The target was an aspartyl/asparaginyl/proline hydroxylase domain-containing protein from Litorimonas cladophorae, possibly a single domain of it. The site combined several strands with a short helical stretch and the neighboring loops.

Target sequence: MDPHVVDRVKLPLSYDAARLRAEYDAMGLHPYMFYSTVMLKLPHERKPEDPPTRSPYIMSLIEAFNQHTQVTLARLLRLEPGSEVRQHCDPMLGLEVPDSVVRLTIPIFGGENVTFYLNDTPVPMQAGECWYLKLSDQHRITHGGLEERVNLTIDMKPTQWVRDLIQDSYTAAQSHS

The starting design was a helical minibinder of 63 residues: GFEEALRRVREAKTFEEAVAEYRRYKRELLAAGHNLEDVEVSLQLYELILAVEEVERREKAAQ

Modelled complex:
Amino acid sequence: MDPHVVDRVKLPLSYDAARLRAEYDAMGLHPYMFYSTVMLKLPHERKPEDPPTRSPYIMSLIEAFNQHTQVTLARLLRLEPGSEVRQHCDPMLGLEVPDSVVRLTIPIFGGENVTFYLNDTPVPMQAGECWYLKLSDQHRITHGGLEERVNLTIDMKPTQWVRDLIQDSYTAAQSHS
Amino acid sequence: GFEEALRRVREAKTFEEAVAEYRRYKRELLAAGHNLEDVEVSLQLYELILAVEEVERREKAAQ
Repeated sequence: MDPHVVDRVKLPLSYDAARLRAEYDAMGLHPYMFYSTVMLKLPHERKPEDPPTRSPYIMSLIEAFNQHTQVTLARLLRLEPGSEVRQHCDPMLGLEVPDSVVRLTIPIFGGENVTFYLNDTPVPMQAGECWYLKLSDQHRITHGGLEERVNLTIDMKPTQWVRDLIQDSYTAAQSHS
Repeated sequence: GFEEALRRVREAKTFEEAVAEYRRYKRELLAAGHNLEDVEVSLQLYELILAVEEVERREKAAQ
């Protein structure tokens, strides 16, 4: 199967949303600084001033991927109520691009009245799910909700392992319908 | 740009001033059409947030 034709698939990975939320809450992040990224894995060395992380569940989740592929970046992305992420694309996230990156998305909470559009079609992501989204295609987010929306994103090298995971998940979804 | 914004945050005397400088830079990015989820942009904002938190620590330590 050619991975450039798959724009979205839910992976067969499920996480405890209540535990993810509890670890996020324990970080005590300032409410004034939206898009305050928790840099769980940086593209460069961690600095001494980086806040300490008390997230053993989240870190074990990241390490599980790191056992099979190289995780290059992991972030908590925070979106404030009533804001939006404008329509855009991220060309380096296309699997056909040399030295591309795979980004997986794990919603944690705050999805009420938040819509992620990929190729003008809503993605029905729920807390604790893990999704591959082809973010080299056009996407945007609207937030009509009342709480912050928080997703965990994990960037990794597009090794054969992760390419197979995406393709096998897509194939399974087609058979299941 | 970013280096100037980082300098302004680092030179802030209070937490409130540092937050105001962070918000100023964020508004400049949005006005210029940047997407705040872009990796390079989010790394810049992360660096500024760390600098804001350092100002907060210095302010509290000075009491």

From the binder's second helix, Phe15 and Tyr22 reached target His30 and Phe34, respectively. The following loop lay against target Arg75, Leu77, Val85 and His88, and the third helix crossed target Met39 and Leu73. All structures and binding effects described here were computed predictions, not experimental measurements.

## Trial 1: Val39Ile and Glu56Leu

In the binder's third helix, Val39 rested against target Leu73, and Glu56 hydrogen-bonded to target His30. With Val39Ile and Glu56Leu introduced, the predicted affinity of the binder for the target fell. The complex could not be modelled reliably, and neither mutation could be blamed separately. The starting design remained the running best.

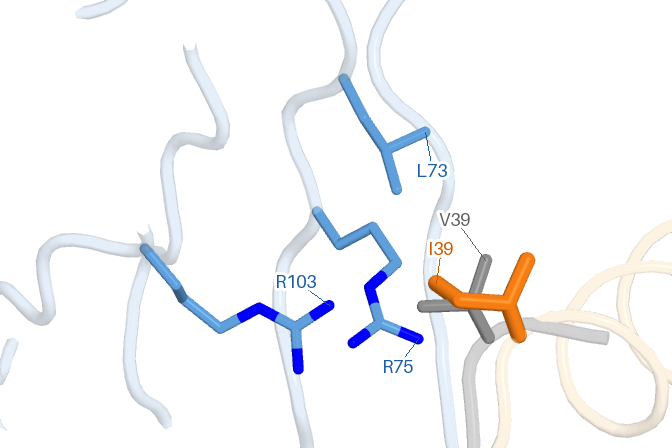
Val39Ile near target Leu73, Arg75 and Arg103, with the old side chain gray, the new one orange and target residues blue. Dashes in these pictures mark polar contacts in a single prediction; the text counts only contacts that most of the models share.

## Trial 2: Tyr46Glu

Tyr46, midway along the binder's third helix, lay against target Met39. Per the model, Tyr46Glu probably lowered affinity for the target. No dependable structure emerged, but a charged carboxylate would plausibly be a poor substitute for an aromatic ring beside methionine.

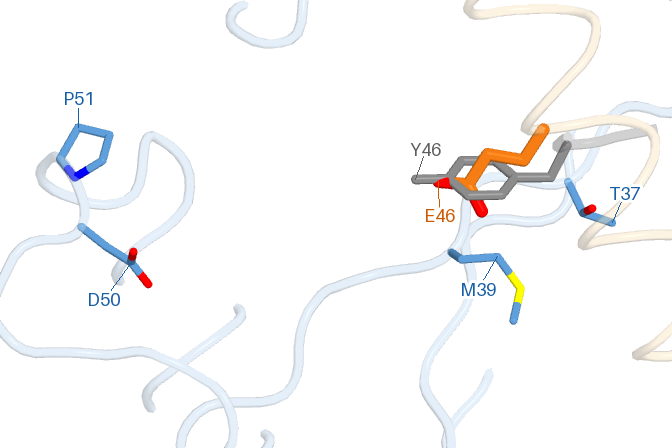
Tyr46Glu with target Thr37, Met39, Asp50 and Pro51.

## Trial 3: Glu37Tyr

Binder loop residue Glu37 touched target Leu77 and Val85, while its backbone hydrogen-bonded to target Arg75. Relative to the running best, Glu37Tyr improved predicted binding, and it was carried forward.

Tyrosine kept those contacts, added packing against target Ser36 and Thr37, and hydrogen-bonded to the backbone of target Arg78. Its ring probably suited the nonpolar patch better than a charged group did, while still offering a polar tip.

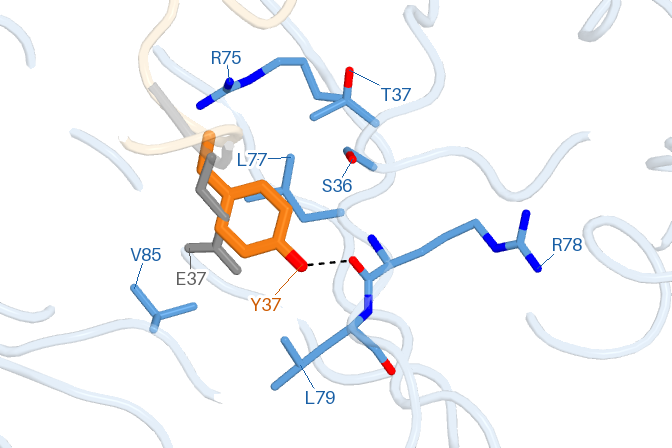
Glu37Tyr among target Ser36, Thr37, Arg75, Leu77, Arg78 and Val85.

## Trial 4: Tyr22Trp

In the running best, binder Tyr22 only grazed target Phe34, Tyr35 and Ser36. Tyr22Trp was tried; binding to the target dropped, per the model. Tryptophan lay against target Met33 and Tyr35, and binder Tyr46 gained contact with target Val38. These added contacts did not explain the decline.

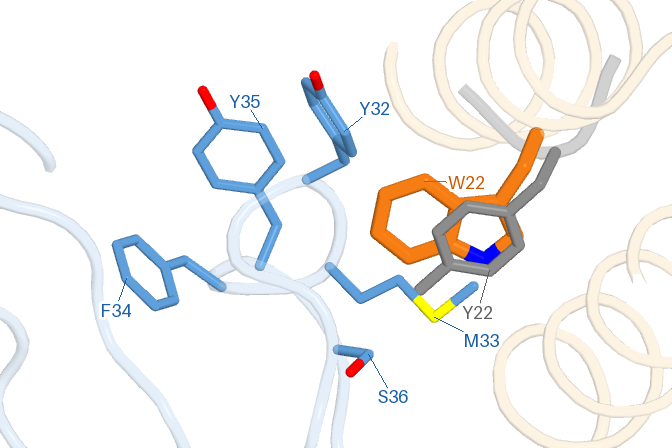
Tyr22Trp beside target Met33, Phe34, Tyr35 and Ser36.

## Trial 5: Ser42Trp

Ser42, on the binder's third helix, sat against target Thr37 and hydrogen-bonded to target Arg75. Carrying Ser42Trp, the binder was predicted to bind far worse than the running best. Its placement on the target became uncertain. Most likely, the indole ring could not fit the space serine had occupied or reproduce its hydrogen bond.

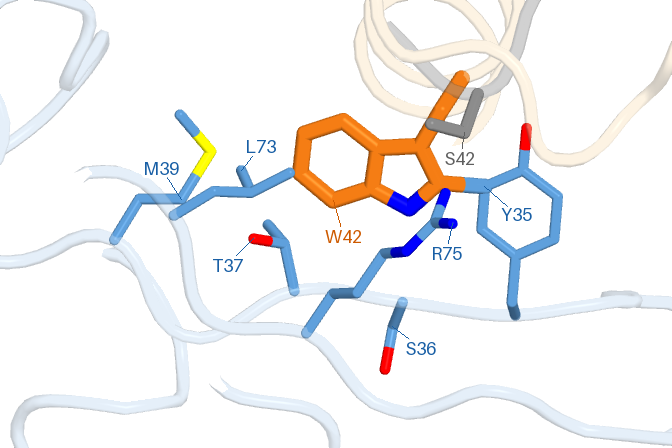
Ser42Trp with target Thr37, Met39, Leu73 and Arg75.

## Trial 6: Val52Phe

Farther along that helix, Val52 contacted target Met33. With Val52Phe introduced, computed affinity fell sharply. Phenylalanine met target Tyr35 instead, suggesting that the ring was too large for valine's place beside the methionine, although both side chains are hydrophobic.

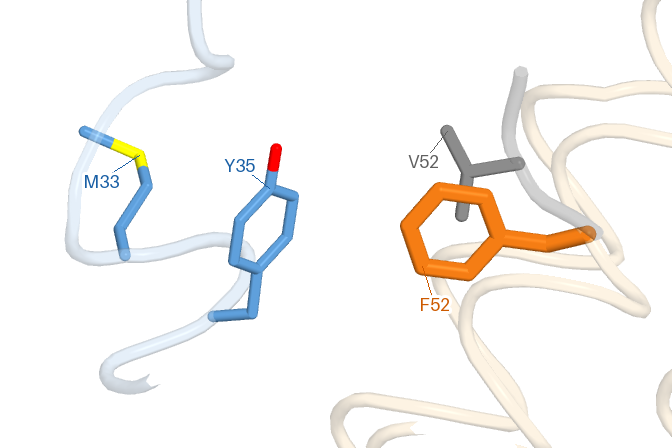
Val52Phe beside target Met33 and Tyr35.

## Trial 7: Lys26Val

Lys26, on the binder's second helix, made only glancing contact with target Phe34 and Ser36. Per the model, Lys26Val probably did not alter affinity, and it was not kept.

Valine brushed target Tyr35. Elsewhere, gains such as a salt bridge from binder Arg23 to target Glu80 may have offset losses such as the contact of binder Phe15 with target Met33.

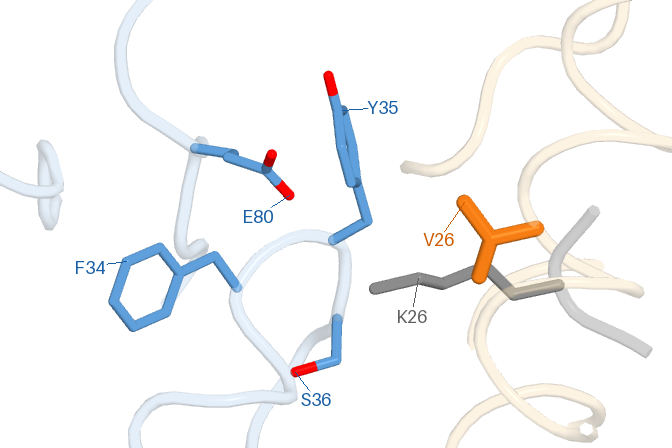
Lys26Val with target Phe34, Tyr35, Ser36 and Glu80.

## Trial 8: Ile49Lys

Ile49, on the binder's third helix, scarcely reached target Thr37. Relative to the running best, Ile49Lys reduced predicted binding. Lysine found no stable partner, while binder Phe15 and Tyr37 lost contact with target Met33 and Ser36, respectively. A long, positively charged side chain seemed poorly suited here.

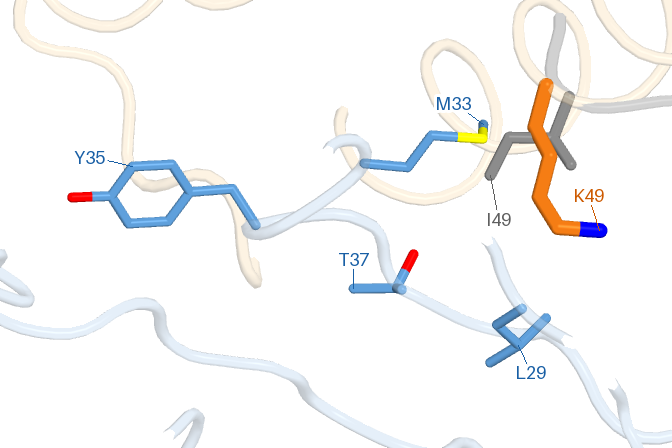
Ile49Lys near target Met33, Tyr35 and Thr37.

## Trial 9: Leu43Ala

Leu43, on the same helix, leaned on target Met39. Carrying Leu43Ala, the binder was expected to bind like the running best, so leucine stayed. Alanine hardly reached the methionine; binder Tyr46 gained target Val38 as a neighbor, and binder Phe15 lost target Met33. The leucine contact apparently contributed little overall.

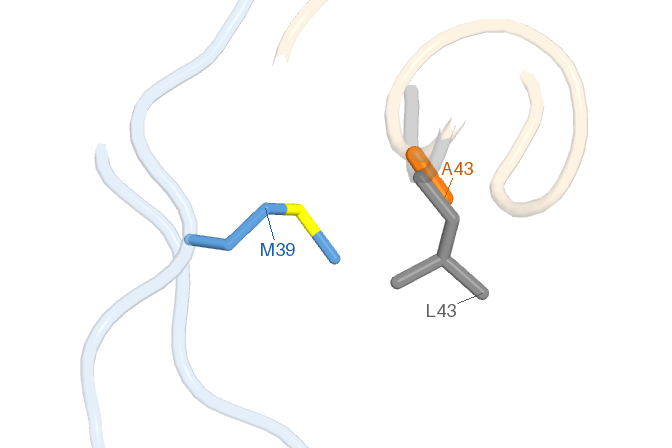
Leu43Ala beside target Met39.

## Trial 10: Tyr46Val

Binder Tyr46 now lay against target Met39 and Lys41. Tyr46Val was tried; modelled binding dropped. Valine only skimmed target Thr37 and Met39, and binder Phe15 parted from target Met33. Together with the glutamate result, this suggested that the position needed the reach and broad surface of a ring.

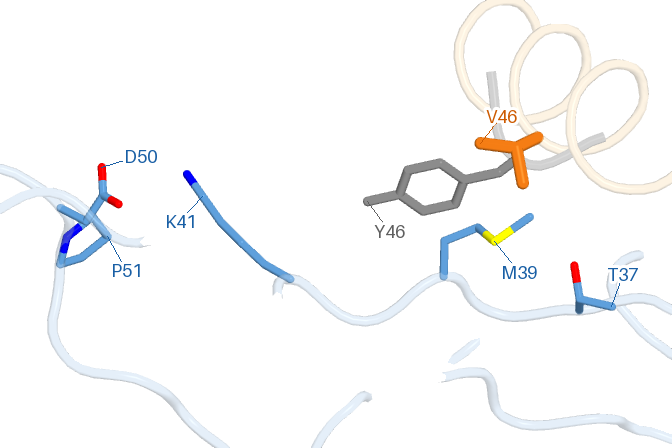
Tyr46Val with target Thr37, Met39 and Lys41.

## Trial 11: Ser42Met

Binder Ser42 still touched target Thr37 and hydrogen-bonded to target Arg75. With Ser42Met introduced, predicted affinity fell.

Methionine contacted target Ser36 and Thr37, but the binder shifted. Despite new packing against target Phe34 and Arg86, hydrogen bonds were lost from binder Asn35 to target His88 and from binder Tyr37 to target Arg75. As with tryptophan, the likely problem was bulk in a space suited to a small polar residue.

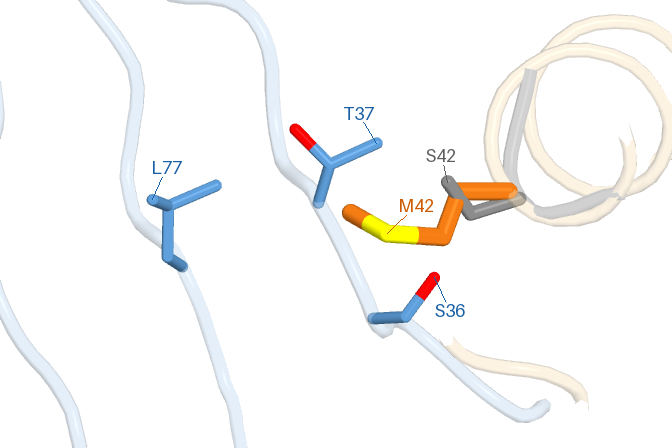
Ser42Met near target Ser36, Thr37 and Leu77, with the old binder superimposed on the new pose.

## Trial 12: Ile49Glu

Binder Ile49 had only its marginal contact with target Thr37. Per the model, Ile49Glu probably boosted affinity by a large margin, and it joined Glu37Tyr in the running best.

Glutamate settled against target Tyr35, and binder Lys26 gained a hydrogen bond to target Ser36. The contrast with lysine suggested a preference for negative charge, although no salt bridge to the target appeared and the contacts did not fully explain so large a gain.

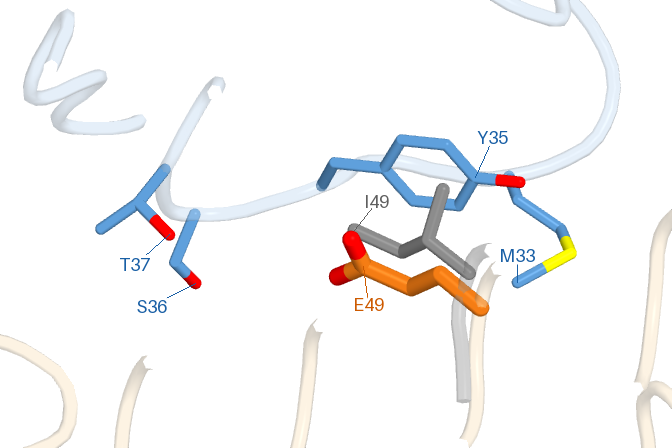
Ile49Glu with target Met33, Tyr35, Ser36 and Thr37.

## Trial 13: His34Leu

His34, in the binder's loop, had no persistent contact with the target. Relative to the running best, His34Leu did essentially nothing to predicted binding, and the design stayed as it was. Leucine found no partner either, consistent with a position outside the interface.

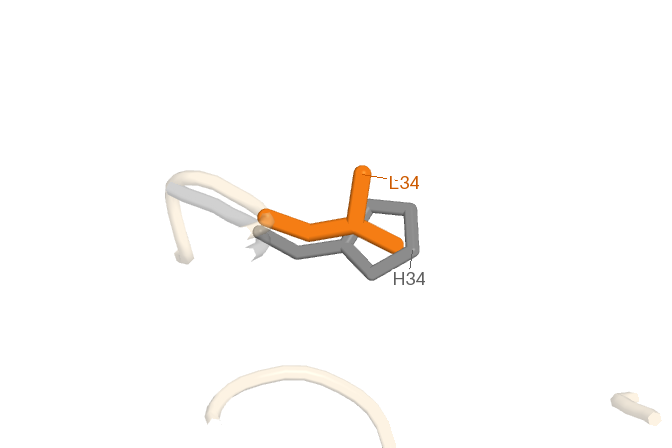
His34Leu, with no target residue near enough to be drawn.

## Trial 14: Arg23Leu and His34Leu

Arg23, on the binder's second helix, hydrogen-bonded to the backbone of target Tyr32, while binder His34 remained unengaged. Arg23Leu and His34Leu were tried together; binding rose, per the model, and both were carried forward.

Binder Leu23 nestled against target Met33 and Phe34, whereas binder Leu34 made no lasting contact. Binder Leu50 also reached target Pro51, although binder Lys26 and Glu53 lost hydrogen bonds to target Ser36 and Tyr35, respectively. Since His34Leu alone had been neutral, the gain probably came from Arg23Leu covering nonpolar surface.

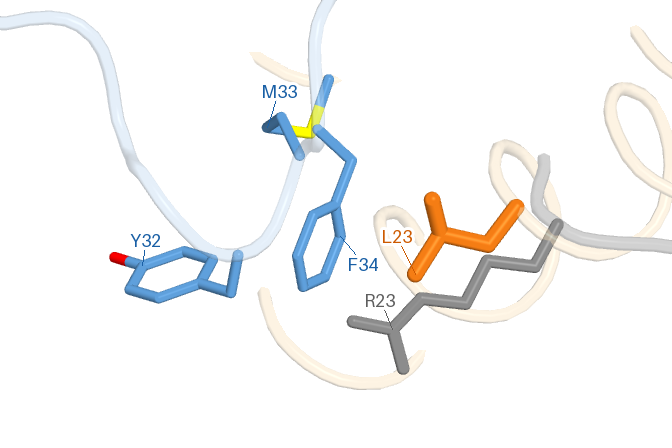
Arg23Leu beside target Tyr32, Met33 and Phe34.

## Trial 15: Leu23Met and Tyr46Phe

Binder Leu23 covered target Met33 and Phe34. Binder Tyr46 now contacted target Met39 and Leu42 and hydrogen-bonded to target Asp50. Carrying Leu23Met and Tyr46Phe, the binder was predicted to bind worse than the running best.

Both replacements kept their packing partners, but phenylalanine lacked the hydroxyl for the hydrogen bond. Among other changes, binder Leu50 left target Pro51, and binder Glu56 lost its bond to target His30. The missing hydroxyl was a plausible cause, but neither mutation was tested alone.

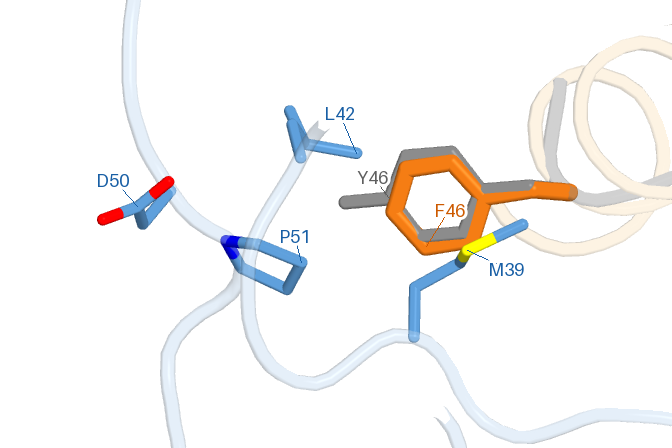
Tyr46Phe with target Met39, Leu42, Asp50 and Pro51.

## Trial 16: Lys26Arg

By now, binder Lys26 hydrogen-bonded to the backbone of target Phe34. With Lys26Arg introduced, computed affinity fell. Arginine kept the bond, but binder Val19 and Tyr22 lost contact with target Met33. The broader guanidinium group may have disturbed nearby packing despite preserving the charge.

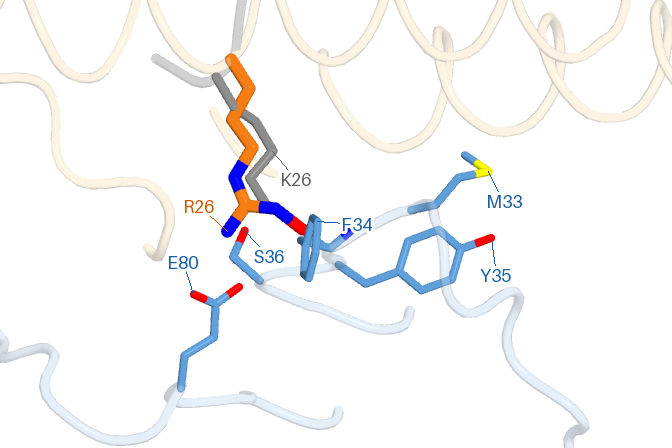
Lys26Arg near target Met33, Phe34, Tyr35 and Ser36.

## Trial 17: Lys26Glu

This mutation reversed the charge of the same lysine, a hydrogen-bond donor to target Phe34. Per the model, Lys26Glu probably lowered affinity. Glutamate merely brushed target Tyr35 and Ser36, while binder Leu23 and Glu56 lost contact with target Met33 and His30, respectively.

A carboxylate cannot donate lysine's hydrogen bond, which likely mattered. Valine may have been tolerated earlier because that bond had not yet formed.

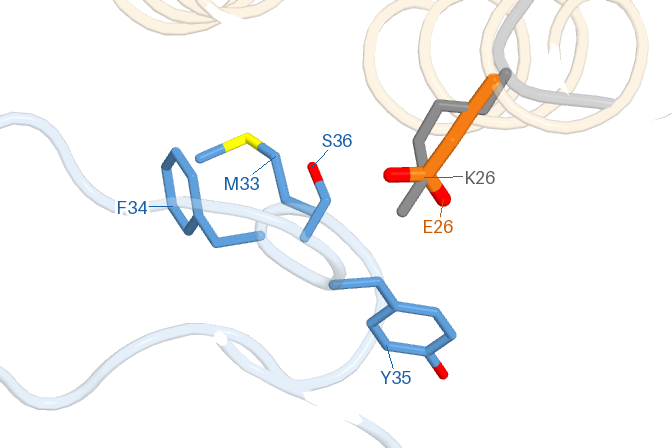
Lys26Glu beside target Met33, Phe34, Tyr35 and Ser36.

## Trial 18: Phe15Trp

Phe15, early in the binder's second helix, rested on target His30 and Tyr32. Relative to the running best, Phe15Trp reduced predicted binding. Tryptophan retained only the histidine contact, and binder Val19, Tyr22 and Ser42 lost packing against target Tyr32, Met33 and Thr37, respectively. The larger ring probably kept the binder from seating as closely.

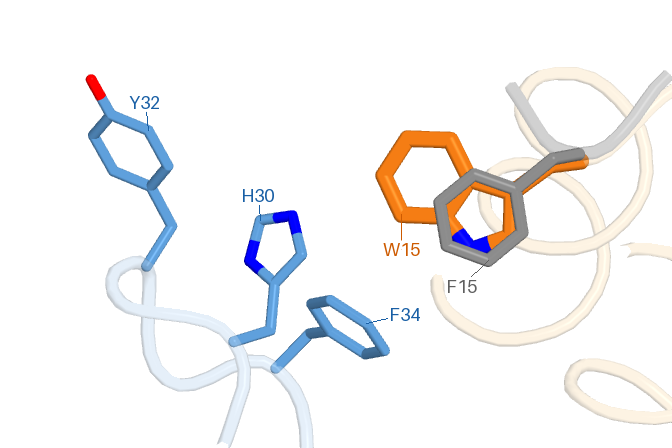
Phe15Trp with target His30, Tyr32 and Phe34.

## The final design and the target's preferences

The overall best design came from trial 14 and carried Arg23Leu, His34Leu, Glu37Tyr and Ile49Glu. It was predicted to bind far better than the start, with a confidently modelled interface.

Final sequence: GFEEALRRVREAKTFEEAVAEYLRYKRELLAAGLNLYDVEVSLQLYELELAVEEVERREKAAQ

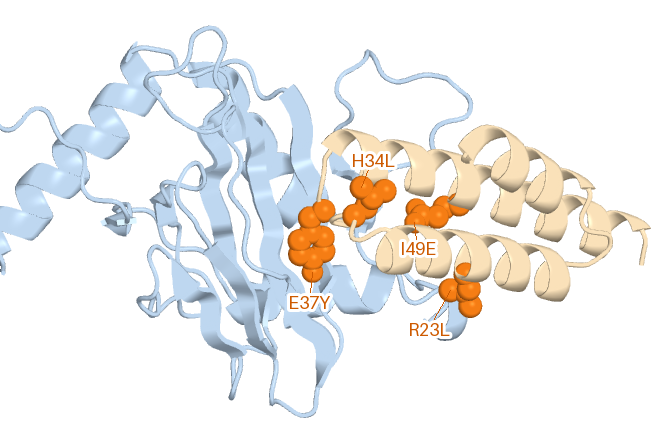
The whole final complex, with the target pale blue, the binder pale orange and side chains that differ from the start as orange spheres.

The predictions favored tyrosine at binder position 37, covering target Leu77 and Val85 while bonding to the target backbone. They also favored glutamate at binder position 49, against target Met33 and Tyr35, and probably leucine at position 23, over target Met33 and Phe34.

Around these, the modelled interface did best when the binder kept a small polar serine at 42 for target Arg75, tyrosine at 46 for target Met39 and Asp50, and compact valine at 52 for target Met33. It also preferred phenylalanine at 15 for target His30 and Tyr32 and, in the final setting, lysine at 26 for the backbone of target Phe34. Binder positions 34 and 43 tolerated the substitutions tried.

The predictions argued against positive charge at binder position 49, removing the ring at 46, and enlarging the rings at 15 and 22. Above all, they disfavored large aromatic side chains at 42 and 52.